# Designing a minibinder against PurS

The target is PurS, a subunit of phosphoribosylformylglycinamidine synthase from Cyanobacteriota.

Target sequence: MSQKFNSRVYVTLRPSVLDTAGTAVESGLHQLGYQGVENVRIGKYIELSITAANKEEADQQLHAMCDQLLANPVIENYCFELIPVEE

Starting binder, 94 residues: GEREVYEFFVNLVREVVGDGLSDELVRQNGLYLLLVAIRYREKAKAKGEPIDFEKFLNLIKAAFQLYYSPYKPPSTIAEIVEKRMEEHRSLFVN

The site centers on target residues D67 to E76, mostly a loop that presents the polar N72 among the nonpolar L69, L70, P73, V74 and I75. It also includes target L13, the V17 to A21 segment, I42, K44 and I46.

All structures and rankings here come from computer prediction of the interface, with nothing measured in the lab. Each design is compared with the baseline, the best design so far. The first baseline is the starting binder, which has no reliably predicted placement on the target.

## N29R/Y67K

Two positive charges enter the binder, at N29 in helix 2 and Y67 in helix 3, where no contacts can yet be assigned. The design ranks lower. Its placement is also uncertain, so contacts offer no explanation.

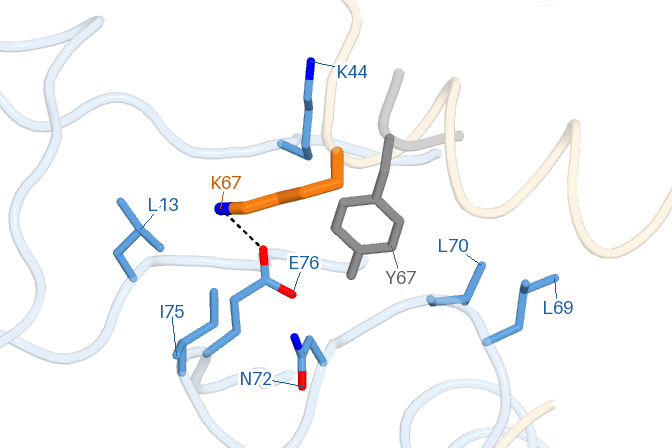
Binder Y67K near target K44, N72 and E76, with the old side chain gray, the new one orange and target residues blue, as in all close-ups. Here and below, any dashes link polar atoms that lie close in one sampled model; the discussion ignores those that don't recur across predictions.

## Y32H/L66F

Binder Y32 in helix 2 becomes a smaller, more polar ring, and L66 in helix 3 becomes aromatic. This pair ranks lower, and the binder still has no defined position.

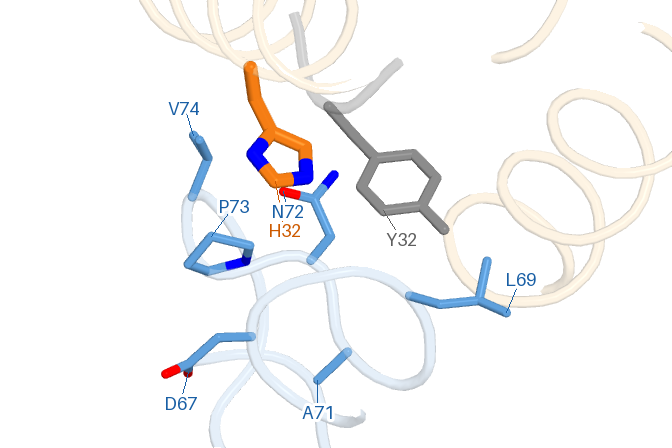
Binder Y32H beside target N72, P73 and V74.

## R39H/L66I

Histidine shortens binder R39 in helix 2, while isoleucine moves the branch of L66 nearer the backbone. The result is a lower rank, with no dependable structure to interpret.

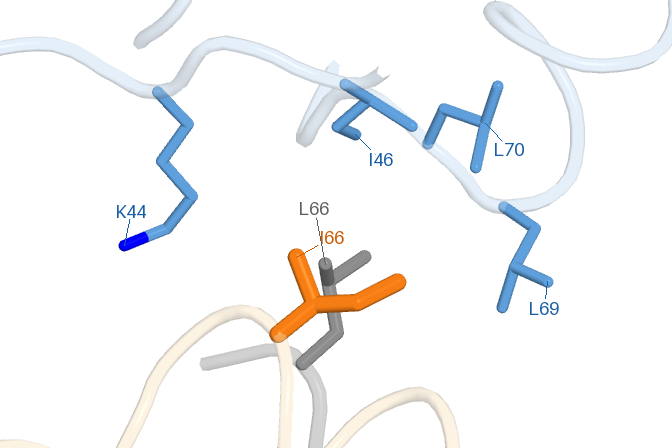
Binder L66I beside target K44, I46, L69 and L70.

## Y67S/P70N

Binder Y67 shrinks to serine, and P70, in the loop after helix 3, becomes asparagine. Neither has known partners. The design ranks far higher and becomes the baseline.

The binder now has a defined placement. Its S67 packs against target N72 and hydrogen-bonds to it. Its N70 rests on target L13 and hydrogen-bonds to D19 and the backbone of I42, while its own backbone pairs with that of target A21. Asparagine supplies a side-chain amide and a backbone NH, both absent in proline, and serine may fit where tyrosine crowds the site. Either substitution, or both, could account for the gain.

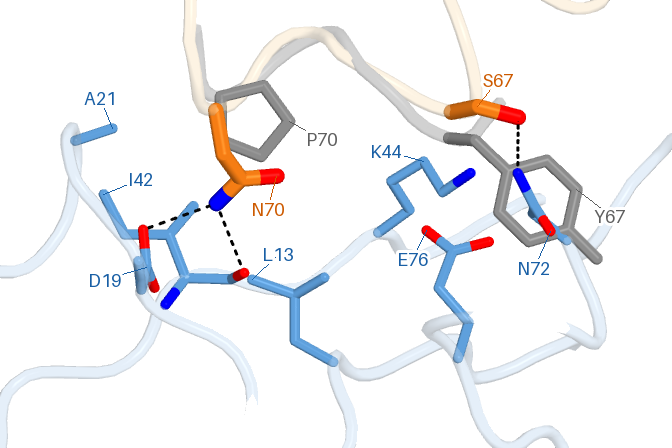
Binder Y67S/P70N with target L13, D19, A21, I42 and N72.

## Q28M/L59Y/L66K/Y68H

Binder Q28 in helix 2 grazes target V74. In helix 3, L59 packs against target L69, L66 covers target L69 and L70 and bonds through its backbone to K44, and Y68 touches target I75 and hydrogen-bonds to N72. Replacing all four ranks far lower, and the placement becomes uncertain. A lysine charge against two target leucines is one plausible cause.

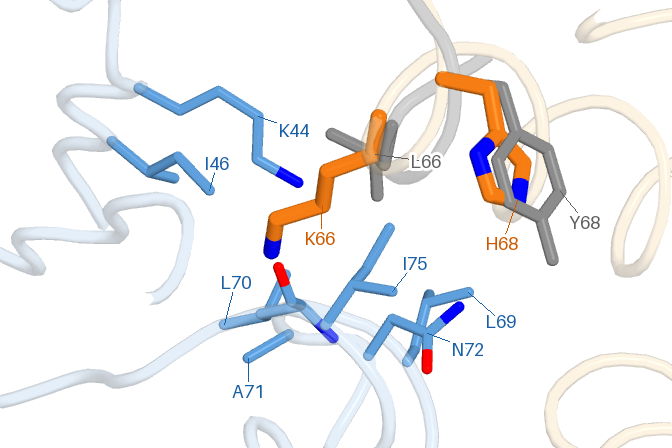
Binder L66K/Y68H near target L69, L70, N72 and I75.

## Q28W/L66A

Binder Q28, at the edge of target V74, grows to tryptophan, and L66, on the target's leucine pair, is trimmed to alanine. The design ranks lower.

W28 still only brushes target V74. A66 keeps the backbone bond to target K44 but no longer packs against the leucines, and binder K43 loses a hydrogen bond to target Q68. Alanine is probably too short to cover this nonpolar patch.

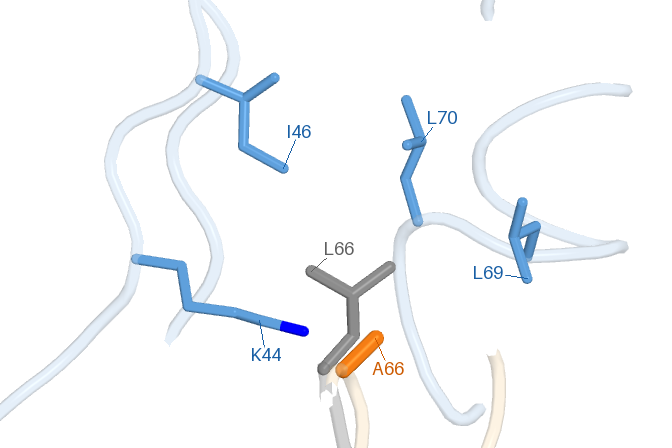
Binder L66A with target K44, L69 and L70.

## Q28R/Y32Q/L66V/Y68H

Binder positions 28, 66 and 68 change again, along with Y32, whose ring lies across target N72, P73 and V74. The combination ranks far lower and cannot be placed reliably. Shrinking three packing side chains together may leave too little surface against the target loop.

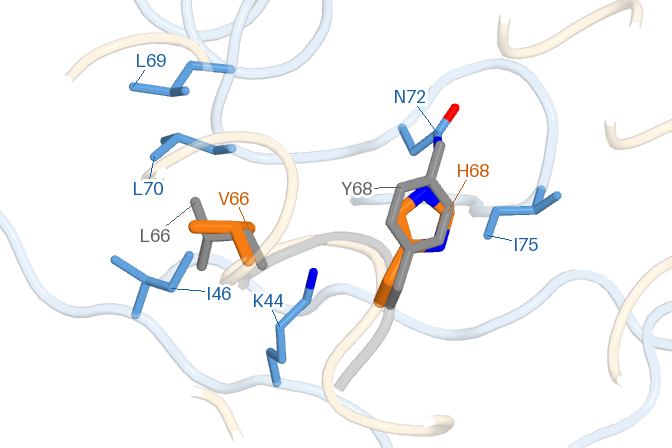
Binder L66V/Y68H near target L69, L70, N72 and I75.

## Y68G/Y71F

Binder Y68 gives up the side chain that meets target N72 and I75. Binder Y71, a loop residue that packs against target T20 and hydrogen-bonds to the L18 backbone, loses its hydroxyl. The rank falls far lower, with no trustworthy placement. Lost contacts could be responsible, as could glycine's tendency to loosen a helix.

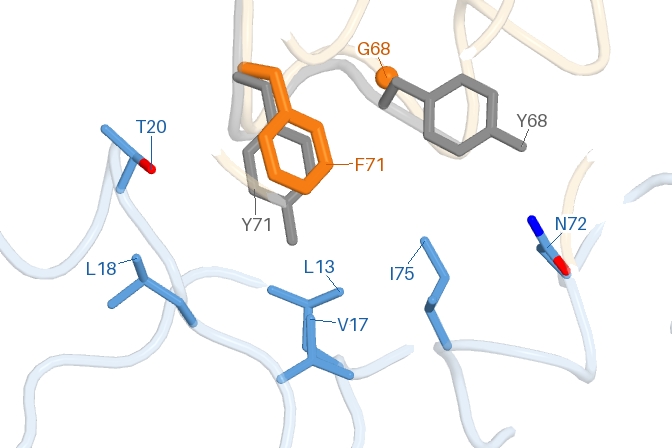
Binder Y68G/Y71F near target L18, T20, N72 and I75.

## Q28E/K61I

Binder Q28, in light contact with target V74, becomes acidic, and K61 in helix 3, with no steady partner, becomes nonpolar. This design ranks higher and takes over as the baseline.

E28 packs against target V74, binder R39 meets target Q68, and I61 stays out of the interface. Meanwhile, binder Y32 loses target V74, K43 loses target Q68 and L66 loses target L70. This mixed exchange does not clearly explain the gain.

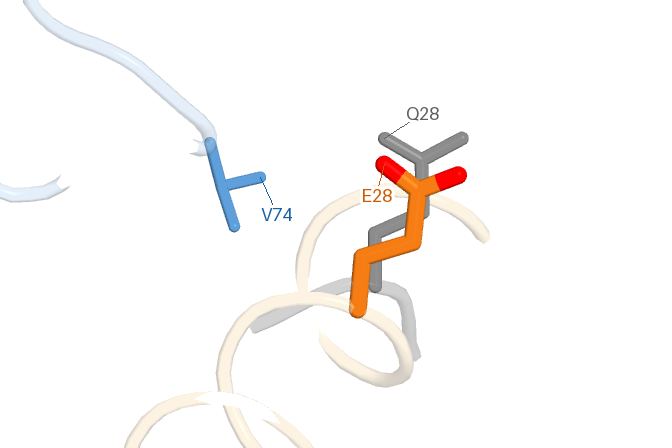
Binder Q28E beside target V74.

## L59I/Y68F

Binder L59, against target L69, changes its branching. Binder Y68, against target I75, loses the hydroxyl that can bond to N72. Together they rank far lower.

The binder shifts: I59 only skims target L69, F68 has no steady partner, and binder L66 loses target K44 and L69. Helix 2 gains some contacts, but helix 3 seems to have slipped, and either substitution could be the cause.

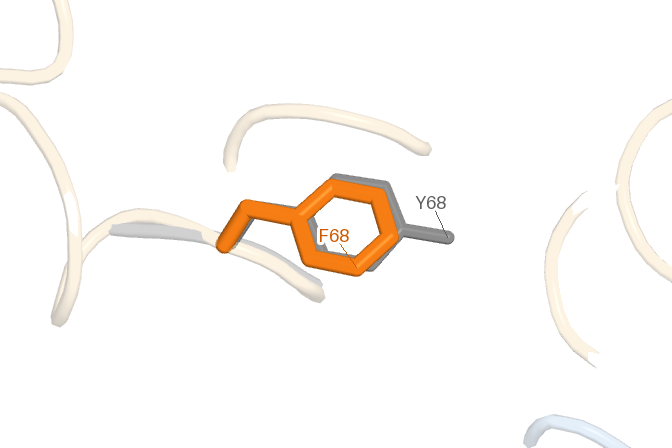
The binder's Y68F substitution in close-up.

## A63P/L66D/Y68R/N70D

Binder A63 grazes target L69 from helix 3, L66 packs against that same leucine, Y68 meets target N72 and I75, and N70 bonds to target D19, A21 and I42. With a proline and three charges in their place, the design ranks far lower and has no reliable placement. Proline may disrupt the helix, D66 would face a nonpolar patch, and D70 could repel target D19.

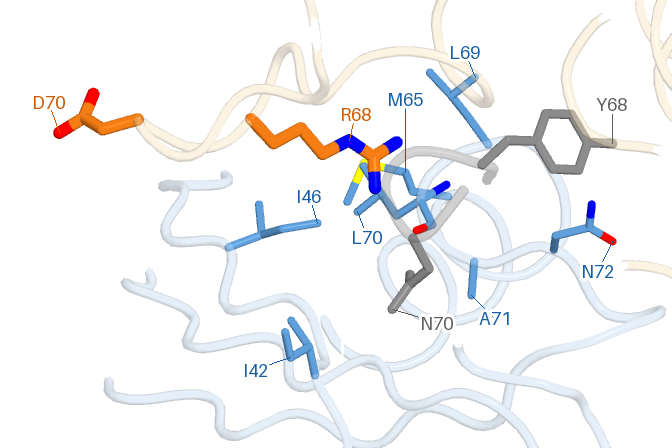
Binder Y68R/N70D near target I42, L69, L70 and N72.

## E2Y/E28Q/I61K/S67Y

Binder E2 in helix 1, which has no steady contact, becomes tyrosine. Three binder positions revert: E28 on target V74, the noncontacting I61, and S67 on target N72. The design ranks far lower.

Y67 makes many contacts, including hydrogen bonds to target K44 and E76, but the binder shifts and its N29 and Y68 lose their bonds to target N72. The large ring may displace its neighbors, so more contacts at one position need not mean a better interface.

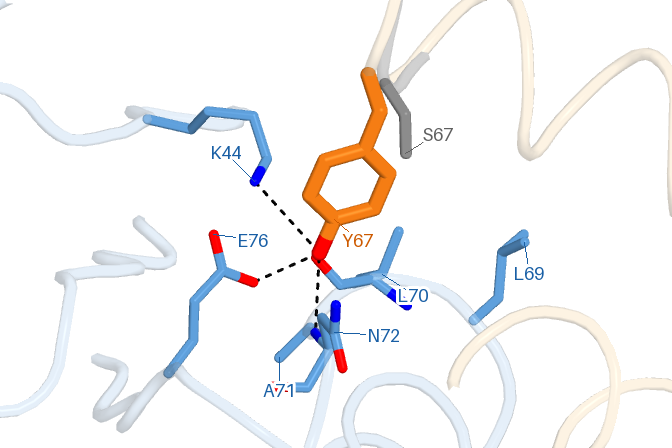
Binder S67Y with target K44, N72 and E76.

## L25Y/N70Q

Binder L25 in helix 2, which brushes target V74, becomes tyrosine. Binder N70, bonded to target D19, A21 and I42, lengthens by one methylene. The pair ranks far lower, leaving the placement uncertain. Glutamine keeps the amide but may carry it past its partners, and the added bulk at 25 could also interfere.

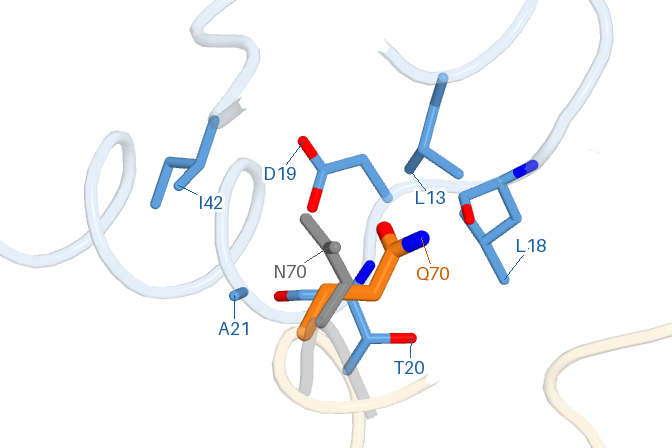
Binder N70Q near target L13, D19, A21 and I42.

## G20A/L33F/S69G/P73S

Binder G20, in a loop, lightly touches target L18 and T20. Binder L33 in helix 2 and the loop residues S69 and P73 have no steady partners. Changing these four ranks higher, giving a new baseline.

A20 keeps the same light contacts and F33 grazes target N72, while binder E28 and R39 lose their packing. The contacts do not account for the improvement, which may come from altered loop geometry.

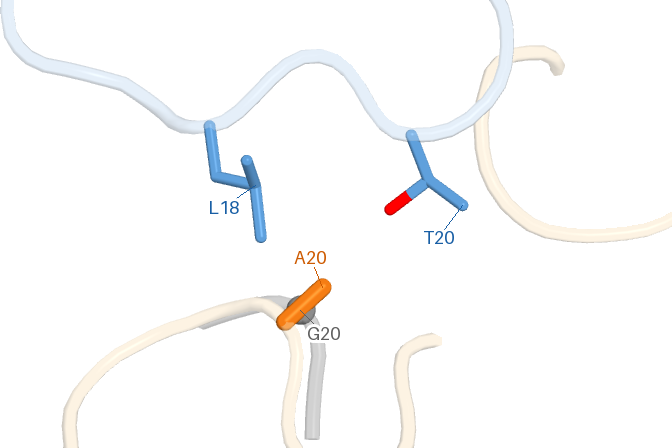
Binder G20A beside target L18 and T20.

## Y32S/L66F

Binder Y32 currently covers target N72 to V74 and hydrogen-bonds to the D67 backbone, while L66 packs against target L69. Shrinking the first and enlarging the second ranks far lower.

S32 retains only a glancing contact with target V74. F66 keeps its backbone bond to target K44 but packs against L70 instead of L69. Losing tyrosine's broad coverage is a likely cost, though the two effects cannot be separated.

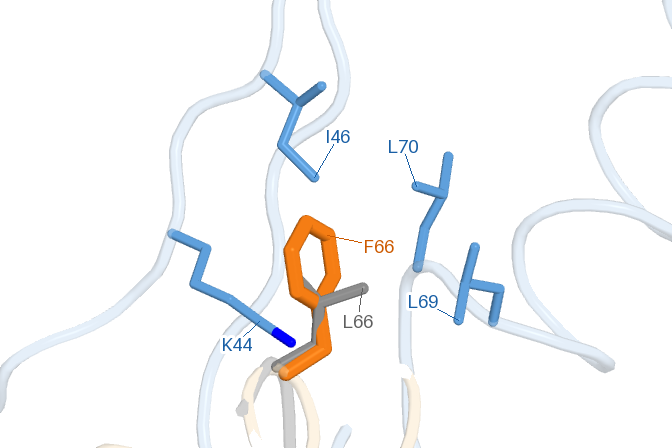
Binder L66F with target K44, L69 and L70.

## A20G/Y40F/N70Q/T76K

Binder A20, grazing target L18 and T20, returns to glycine, and N70, bonded to target D19, A21 and I42, becomes glutamine. Binder Y40 in helix 2 and T76 in helix 4 lack steady contacts. This design ranks far lower.

Q70 bonds to target T20 in place of asparagine's partners, G20 makes no steady contact, and binder Y71 loses target L18 and T20. The longer amide appears to disturb the loop's fit.

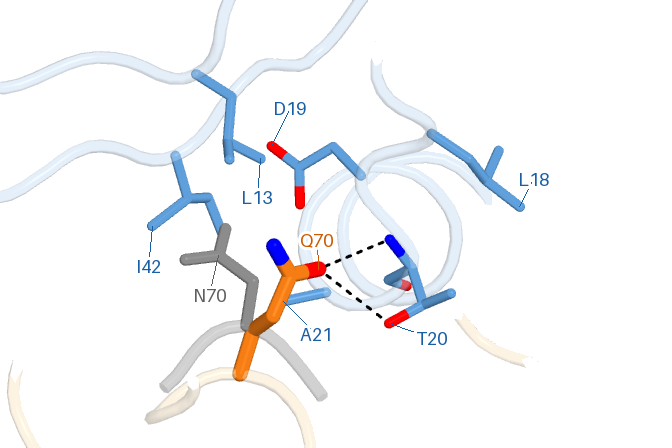
Binder N70Q with target D19, T20, A21 and I42.

## A20K/L21R/Y32H/N70Y

Positive charges replace binder A20 and L21, which lightly touch the target's V17 to T20 stretch and I75. Binder Y32, on target N72 to V74, becomes histidine, and N70, in its hydrogen-bond network, becomes tyrosine. The rank is far lower, and no dependable placement remains. Among several possible causes, a ring at 70 is unlikely to reproduce the compact amide's bonds.

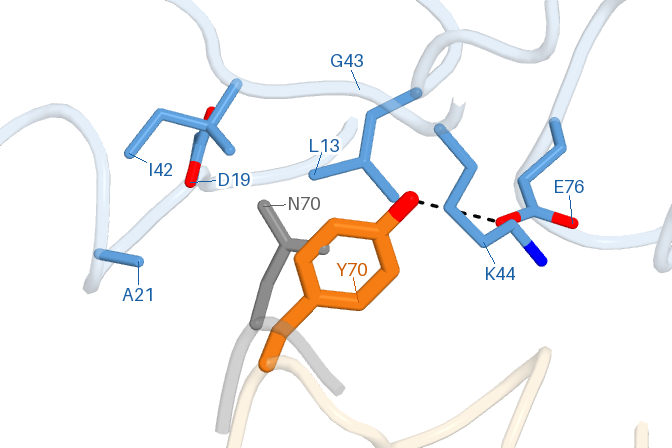
Binder N70Y near target L13, D19, A21 and I42.

## N29S/V36M/E42D/Y68F

Binder N29 bonds to target N72 and packs against V74, while V36 and E42, also in helix 2, have no steady partners. Binder Y68 meets target N72 and I75. The design ranks higher and becomes the baseline.

S29 and F68 give up their bonds to target N72, but F68 still packs against I75, and M36 grazes target Q68 and L69. Binder E28 and R39 regain their packing, and Y32 bonds to the target A71 backbone. Helix 2 may be seated better. The hydroxyl at 68 is dispensable here, so the earlier L59I/Y68F result may reflect I59 or the different surroundings.

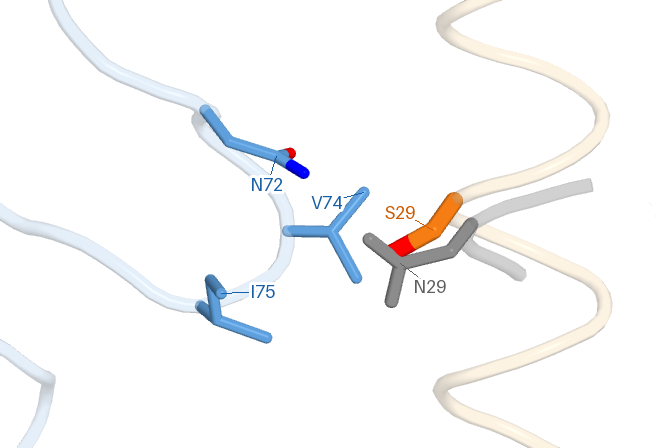
Binder N29S beside target N72, V74 and I75.

## Y32S/R39Y/K43L/L66W

Binder Y32 lies on target N72 and P73, R39 on target Q68, and L66 on target L69 and L70, while K43 has no steady contact. Replacing them ranks far lower, and the placement is no longer reliable. Serine probably leaves a gap, and tryptophan may be too bulky for the leucine pair.

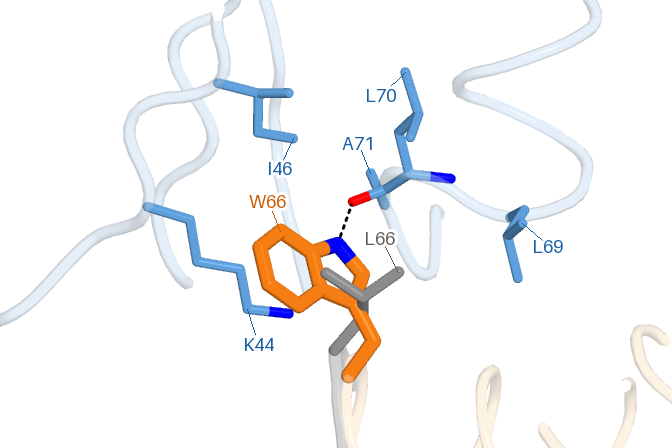
Binder L66W near target K44, I46, L69 and L70.

## The final design

The best design overall is the baseline reached with N29S/V36M/E42D/Y68F, which also carries Y67S/P70N, Q28E/K61I and G20A/L33F/S69G/P73S. It ranks far higher than the start, with a confidently predicted interface.

Final sequence: GEREVYEFFVNLVREVVGDALSDELVRESGLYFLLMAIRYRDKAKAKGEPIDFEKFLNLIIAAFQLSFGNYKSPSTIAEIVEKRMEEHRSLFVN

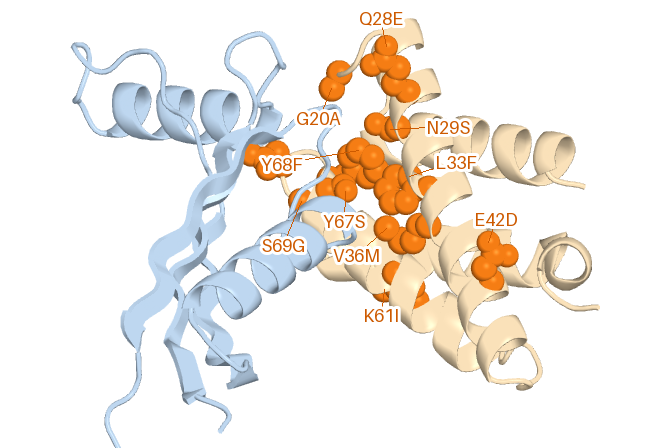
The final complex, with the target pale blue, the binder pale orange and side chains that differ from the start as orange spheres.

## What this target wants

Every design changes several residues, so these preferences are inferences. The predictions favor a compact polar residue, asparagine, at binder position 70, among target L13, D19, A21 and I42. Beside it, binder Y71 meets target L18 and T20, and a small serine at 67 bonds to target N72.

They also favor nonpolar cover for the target loop: binder L59 and L66 against target L69 and L70, and an aromatic ring at 68 against target I75. From helix 2, binder Y32 packs against target N72 and P73 and bonds to nearby backbone, flanked by E28 on target V74 and R39 on target Q68.

The predictions argue against charge or a change of size at binder position 66, smaller side chains at 32, bulk at 67, glycine, histidine or arginine at 68, and longer, aromatic or acidic residues at 70.